A phenylalanine on one of the target's helices lies against a cluster of hydrophobic side chains from the starting design, a 65-residue minibinder with two helices. Charged residues ring this patch of the target, an Imm63 family immunity protein from Ottowia (possibly one domain of it). All structures and effects on binding described here are computed, not measured.

Target sequence: MNIDQIRQQIKAYGAMIDAPPQMLTVFDQPQGDGTPFVVVEEDDYRYIVEERGMIFEERKTKDVNLLMYWLMNIIIFKMACCYELANRESQRDPRRIIFAKELELFGIINKSWHQLKKSELDEILKNNPFDDEAMKRRLMR

Starting binder sequence: MRRRRRKARDFLDILLDLWEELIELLKEFEKRTKDPKERKKEEKRMNRLFGRFLRLFDNLEKKKR

The predicted pose of the binder on its target:
């Protein structure tokens, strides 16, 4: 796929989950603020996170579906965070709402991405379980 | 004595610190932004915080191995 085909597909995925259109821009140049940009090469796709001239992350794949998962991941994460802020449950770990919303949104797009995200979140929770007591202690500060 | 304070709860405390910063930025963004120049500055700050937040989760996933 070329960059324009990728952009069209991301817009289609965004429409499925009612994403704000301004979140759906796929950049091909660094933005300086941690927003990822994409480099389409002959055989590979590169996904680059850059902040003020420093590269914090670079991912490379031949699989355009994995590239689109990475691109949708930050969009869905932002949507899940905004959802949590609008639906906060006091004294509870905010990851409960964030992770549940991420799984919901990925699941609307396709089953494979839902399963991939669930596996990633289960791995996080294995070593860092939800902790409502930590949230309660912070509120008492 | 005070150096003992950075103990084993650091992940969730770091996550909640980042989350509180993001909350405050989003509240300020809703309140103050009619100036396009200021709006763009706040968007860049929010993008940086979202990026740090997301990278925190990615790092935790990778450390499992």

## Design 1: R9→E

With R9→E introduced, the predicted affinity of the binder holds steady. The binder's R9, in a loop, lies near the like-charged R137 of the target. Glutamate removes that repulsion but only grazes R137, forming no salt bridge. The starting design remains the running best.

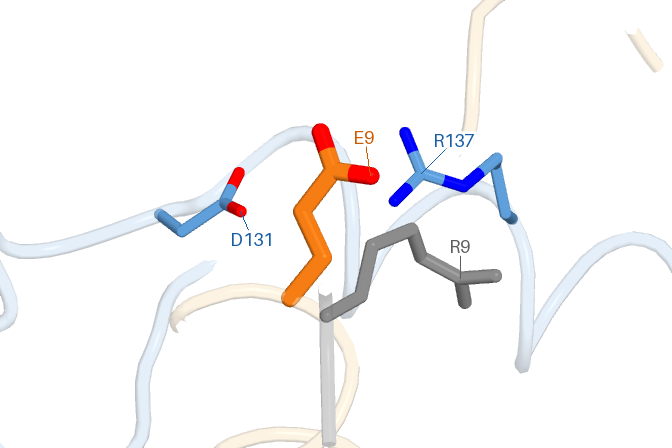
R9→E near target D131 and R137, with the old side chain gray, the new one orange and target residues blue. Dashes in these pictures mark polar contacts in a single prediction; a bond that most other predictions lack is treated as absent in the text.

## Design 2: F11→M

The takeaway for F11→M is that modelled binding stays level. In the binder's first helix, F11 rests against target N128, while methionine finds no lasting partner. That contact seems to contribute little, and the edit is not kept.

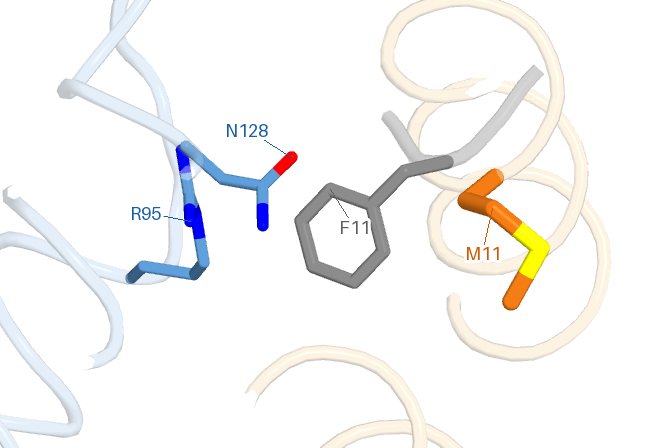
F11→M beside target R95 and N128.

## Design 3: L16→I/F53→H

L16→I/F53→H can be regarded as neutral for predicted binding. In the first helix, I16 keeps target M135 and R138 but loses P94. In the second, H53 keeps target F77, the central phenylalanine, but loses C81. Both outer contacts appear dispensable, and neither edit is retained.

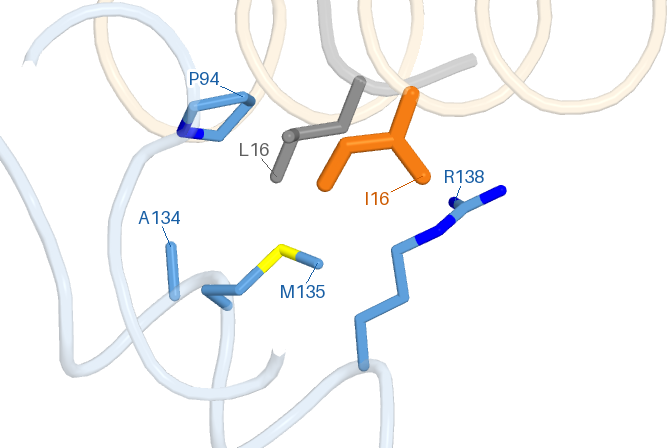
L16→I among target P94, A134, M135 and R138.

## Design 4: I23→E

In the case of I23→E, predicted binding improves. The binder's I23, in the first helix, touches only target L85. Glutamate preserves that contact and adds a salt bridge to target R88, probably suiting a spot where a hydrophobic patch meets a positive charge. This becomes the running best.

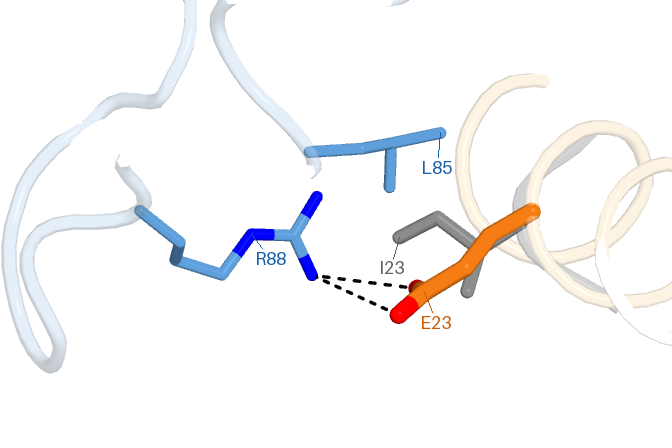
I23→E with target L85 and R88.

## Design 5: L54→R

For L54→R, computed binding is steady. Arginine's long aliphatic stem covers target I74 and F77, as leucine does from this second-helix position. Its tip pairs with target E57 but also approaches target R59, so attraction and repulsion may cancel. Leucine stays.

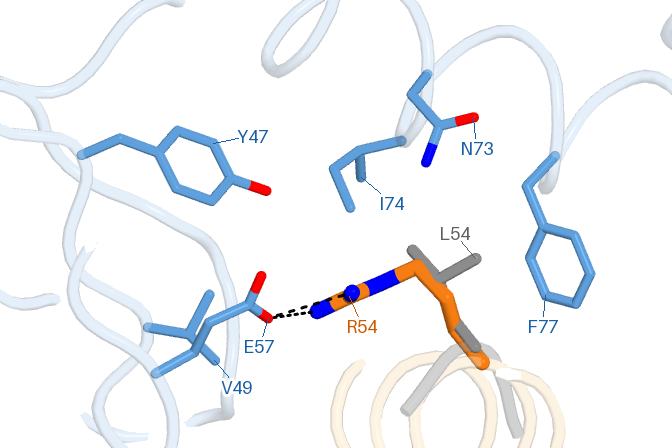
L54→R with target residues including E57, I74 and F77.

## Design 6: R52→K

With R52→K in place, expected affinity is about the same. The binder's R52, in the second helix, forms a salt bridge with target E51, which the shorter lysine fails to maintain. The binder's R55 also pairs with E51, perhaps making the lost bridge redundant. The running best stands.

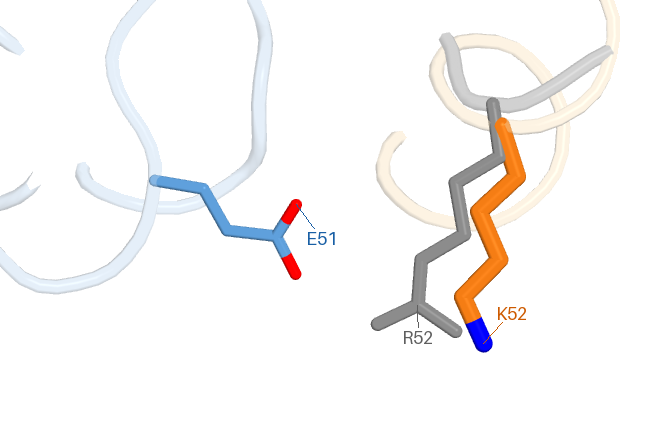
R52→K near target E51.

## Design 7: W19→R/E61→R

The result for W19→R/E61→R is that predicted binding improves. Binder W19 lies on target C81, E84, L85 and P94, with a hydrogen bond to E84. Arginine gives up C81 and L85 and forms a salt bridge with E84, despite the nearby target R88. Late in the second helix, R61 keeps the packing on target E120, E123 and I124 while ending the glutamate's repulsion with E120.

Both edits put positive charge beside acidic residues, a plausible source of the gain, though their shares cannot be separated. Both enter the running best.

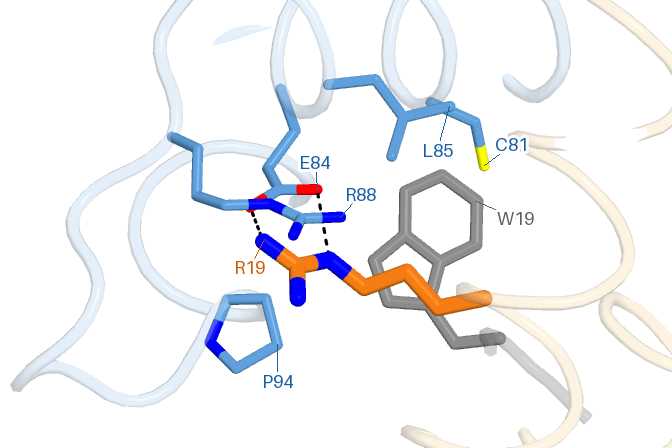
W19→R among target C81, E84, L85, R88 and P94.

## Design 8: D13→E/L54→R

D13→E/L54→R amounts to a neutral pair in the prediction. Either acid at binder position 13, in the first helix, pairs with target R138. R54 again covers target I74 and F77 and reaches E57, but the binder's D58 loses its bridge to target R59 and its E20 the bridge to R138. Gains and losses may balance, and neither edit is kept.

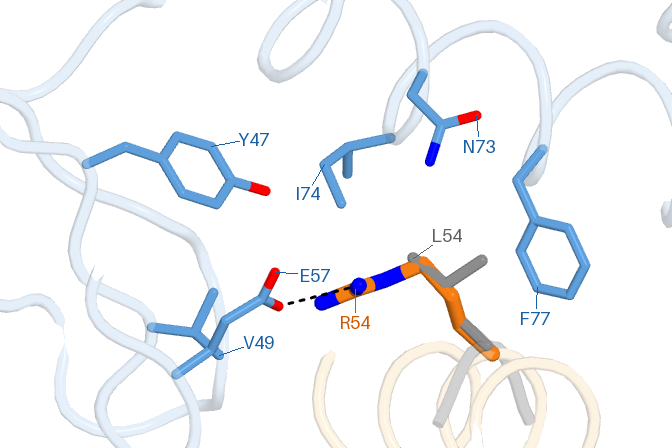
L54→R, made alongside D13→E, with target residues including E57, I74 and F77.

## Design 9: R19→I/L22→Q/K63→F

As for R19→I/L22→Q/K63→F, predicted binding suffers badly. Isoleucine at binder position 19 retains only target P94 and cannot make the polar bond to E84 that both tryptophan and arginine provide. One turn along, Q22 loses leucine's packing on target L85. Loop position 63 has no stable contact either way. The first two edits are the likelier causes, though none is isolated, and all are discarded.

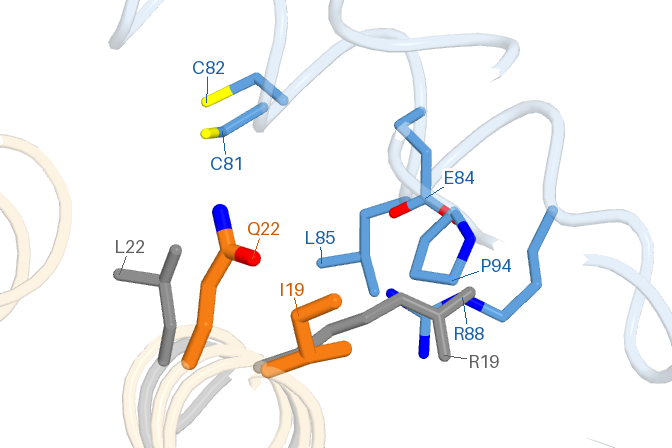
R19→I and L22→Q facing target C81, C82, E84, L85, R88 and P94.

## Design 10: D13→E

For D13→E alone, modelled binding is essentially unchanged. The longer acid keeps the salt bridge to target R138 and also reaches R141. Exposed ion pairs often add little because water competes for them, which may apply here. Aspartate stays.

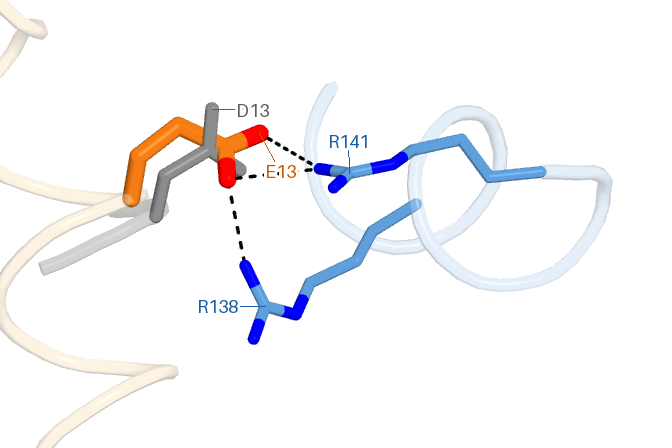
D13→E with target R138 and R141.

## Design 11: D13→H/L54→T

With D13→H/L54→T introduced, predicted affinity falls sharply. Binder H13 touches target R138 without a salt bridge. The short, polar T54 reaches target I74 but not F77, which leucine and arginine both cover. Either loss could be responsible, and the running best is unchanged.

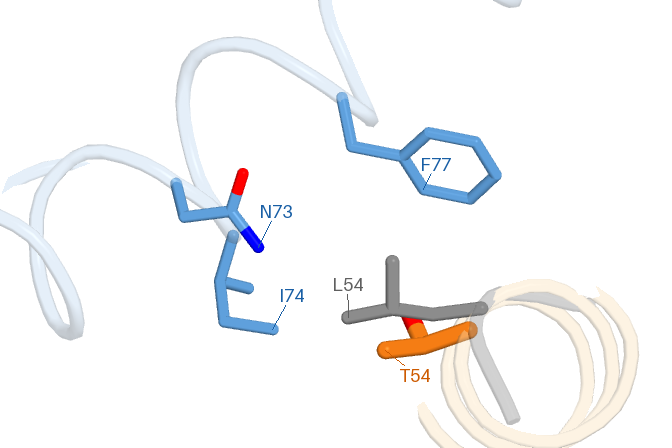
L54→T beside target N73, I74 and F77.

## Design 12: E38→L/R65→Q

The upshot of E38→L/R65→Q is that computed binding holds steady. Neither binder position, one in the second helix and one at the C terminus, engages the target consistently before or after. The pair is not carried forward.

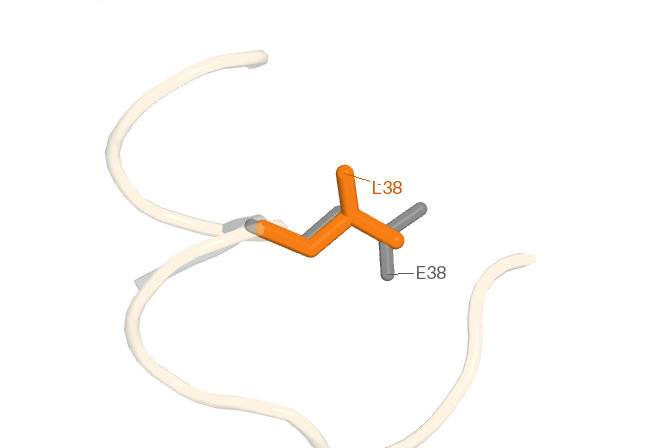
E38→L, with no target residue close enough to be drawn.

## Design 13: N47→T

N47→T counts as a downgrade to predicted binding. From the binder's second helix, the N47 amide hydrogen-bonds to target D33, T35 and K78. Threonine still touches D33 and T35 but makes none of these bonds, suggesting that the amide's reach and geometry matter. Asparagine is retained.

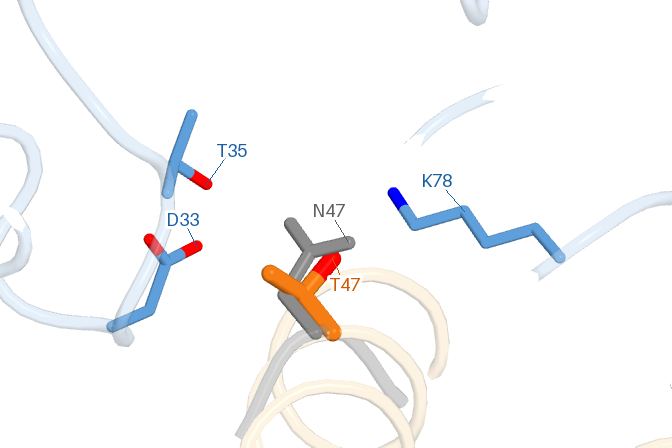
N47→T with target D33, T35 and K78.

## Design 14: D58→K

On the matter of D58→K, expected binding is little affected. The binder's D58, in the second helix, attracts target R59 and repels target E57, and lysine reverses the arrangement. With opposite charges so close, neither sign seems to have an advantage. The edit is dropped.

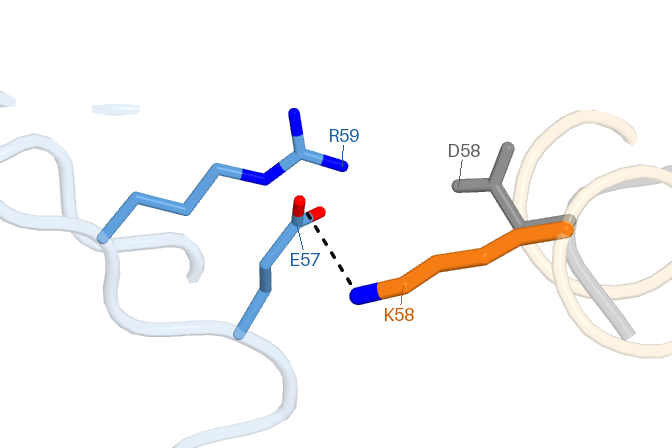
D58→K next to target E57 and R59.

## Design 15: N47→H/F50→Q

For N47→H/F50→Q, predicted binding is much lower. Binder H47 loses the hydrogen bonds to target D33, T35 and K78. Q50 gains one to K78 but gives up the phenyl ring's packing on target C81, and the binder's K44 disengages from target Q31 and D33. Losing the amide fits the result for N47→T, while the added cost of Q50 is uncertain. Neither edit is kept.

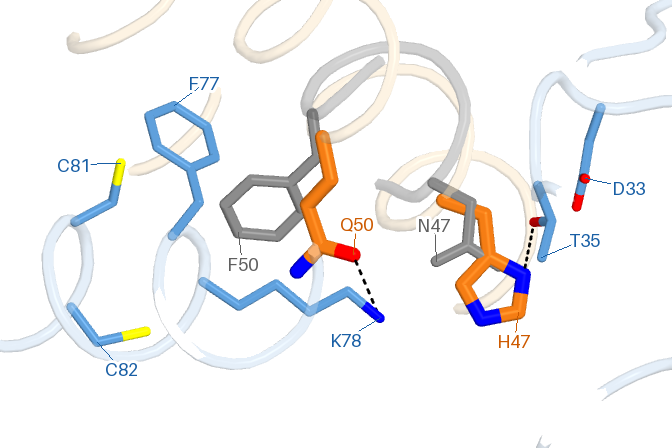
F50→Q and N47→H with target D33, T35, F77, K78, C81 and C82.

## Design 16: F50→E/R61→Y

With F50→E/R61→Y introduced, modelled affinity drops steeply. Binder E50 forms a salt bridge with target K78 but leaves C81. Y61 preserves the packing on target E120, E123 and I124, without a positive charge to complement the acids. Both designs with a polar residue at position 50 fare poorly, hinting that the ring matters, although each carries another edit. The running best stands.

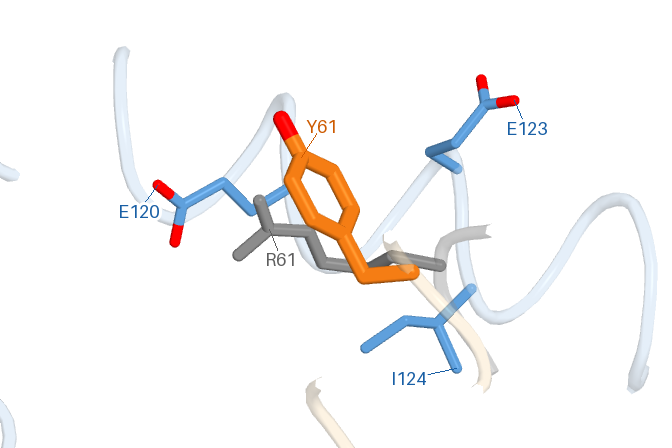
R61→Y against target E120, E123 and I124.

## Design 17: L15→F/F53→I/R65→Q

The takeaway for L15→F/F53→I/R65→Q is that predicted binding improves. In the binder's first helix, F15 exchanges leucine's contact with target R95 for the nonpolar P94 and I98. The smaller I53 keeps target F77 and releases C81, while the binder's F50 gains target C82. Q65 makes no stable contact. Better hydrophobic fit is a reasonable inference, but no single edit can be credited. All three are kept.

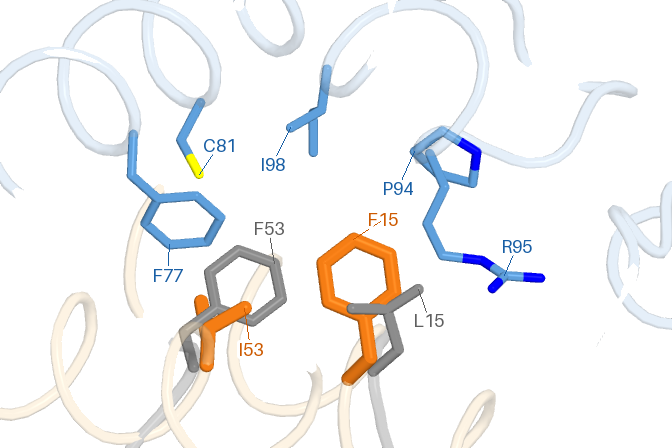
L15→F and F53→I with target F77, C81, P94, R95 and I98.

## What the target favors

Design 17 is the overall best, carrying L15→F/W19→R/I23→E/F53→I/E61→R/R65→Q. Its interface is modelled with confidence, and its predicted binding is far better than the start's.

Final binder sequence: MRRRRRKARDFLDIFLDLREELEELLKEFEKRTKDPKERKKEEKRMNRLFGRILRLFDNLRKKKQ

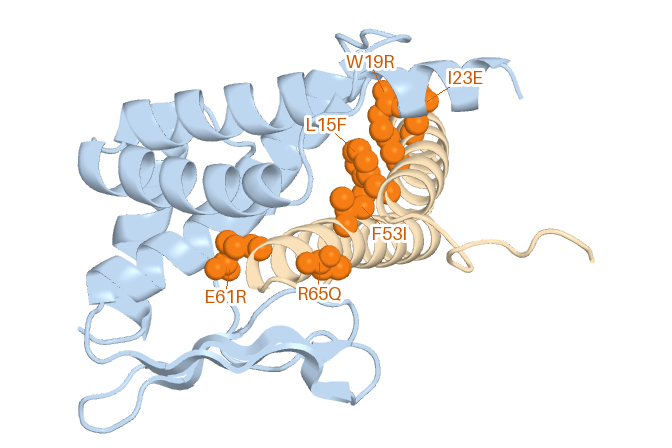
The final complex, with the target pale blue, the binder pale orange and side chains that differ from the start as orange spheres.

The predictions favor a hydrophobic center. Binder I53, L54 and the untested F57 surround target F77, F50 covers target C81 and C82, F15 meets target P94 and I98, and L22 rests on target L85. Position 54 seems to need a side chain long enough to reach F77, whereas position 53 accepts several shapes.

Around this center, they favor matched polar partners, most clearly asparagine at binder position 47 for target D33 and K78, and glutamate at 23 for target R88. Evidence from combined edits also supports arginine at 19 for target E84, arginine at 61 by target E120 and E123, and an acid at 13 for target R138.

The predictions disfavor losing the hydrogen bonds at binder position 47 and, less certainly, losing the bond to target E84 or placing polar residues at binder positions 22 and 50 or a short one at 54. Reversing the charge at binder position 9 or 58 is expected to gain little.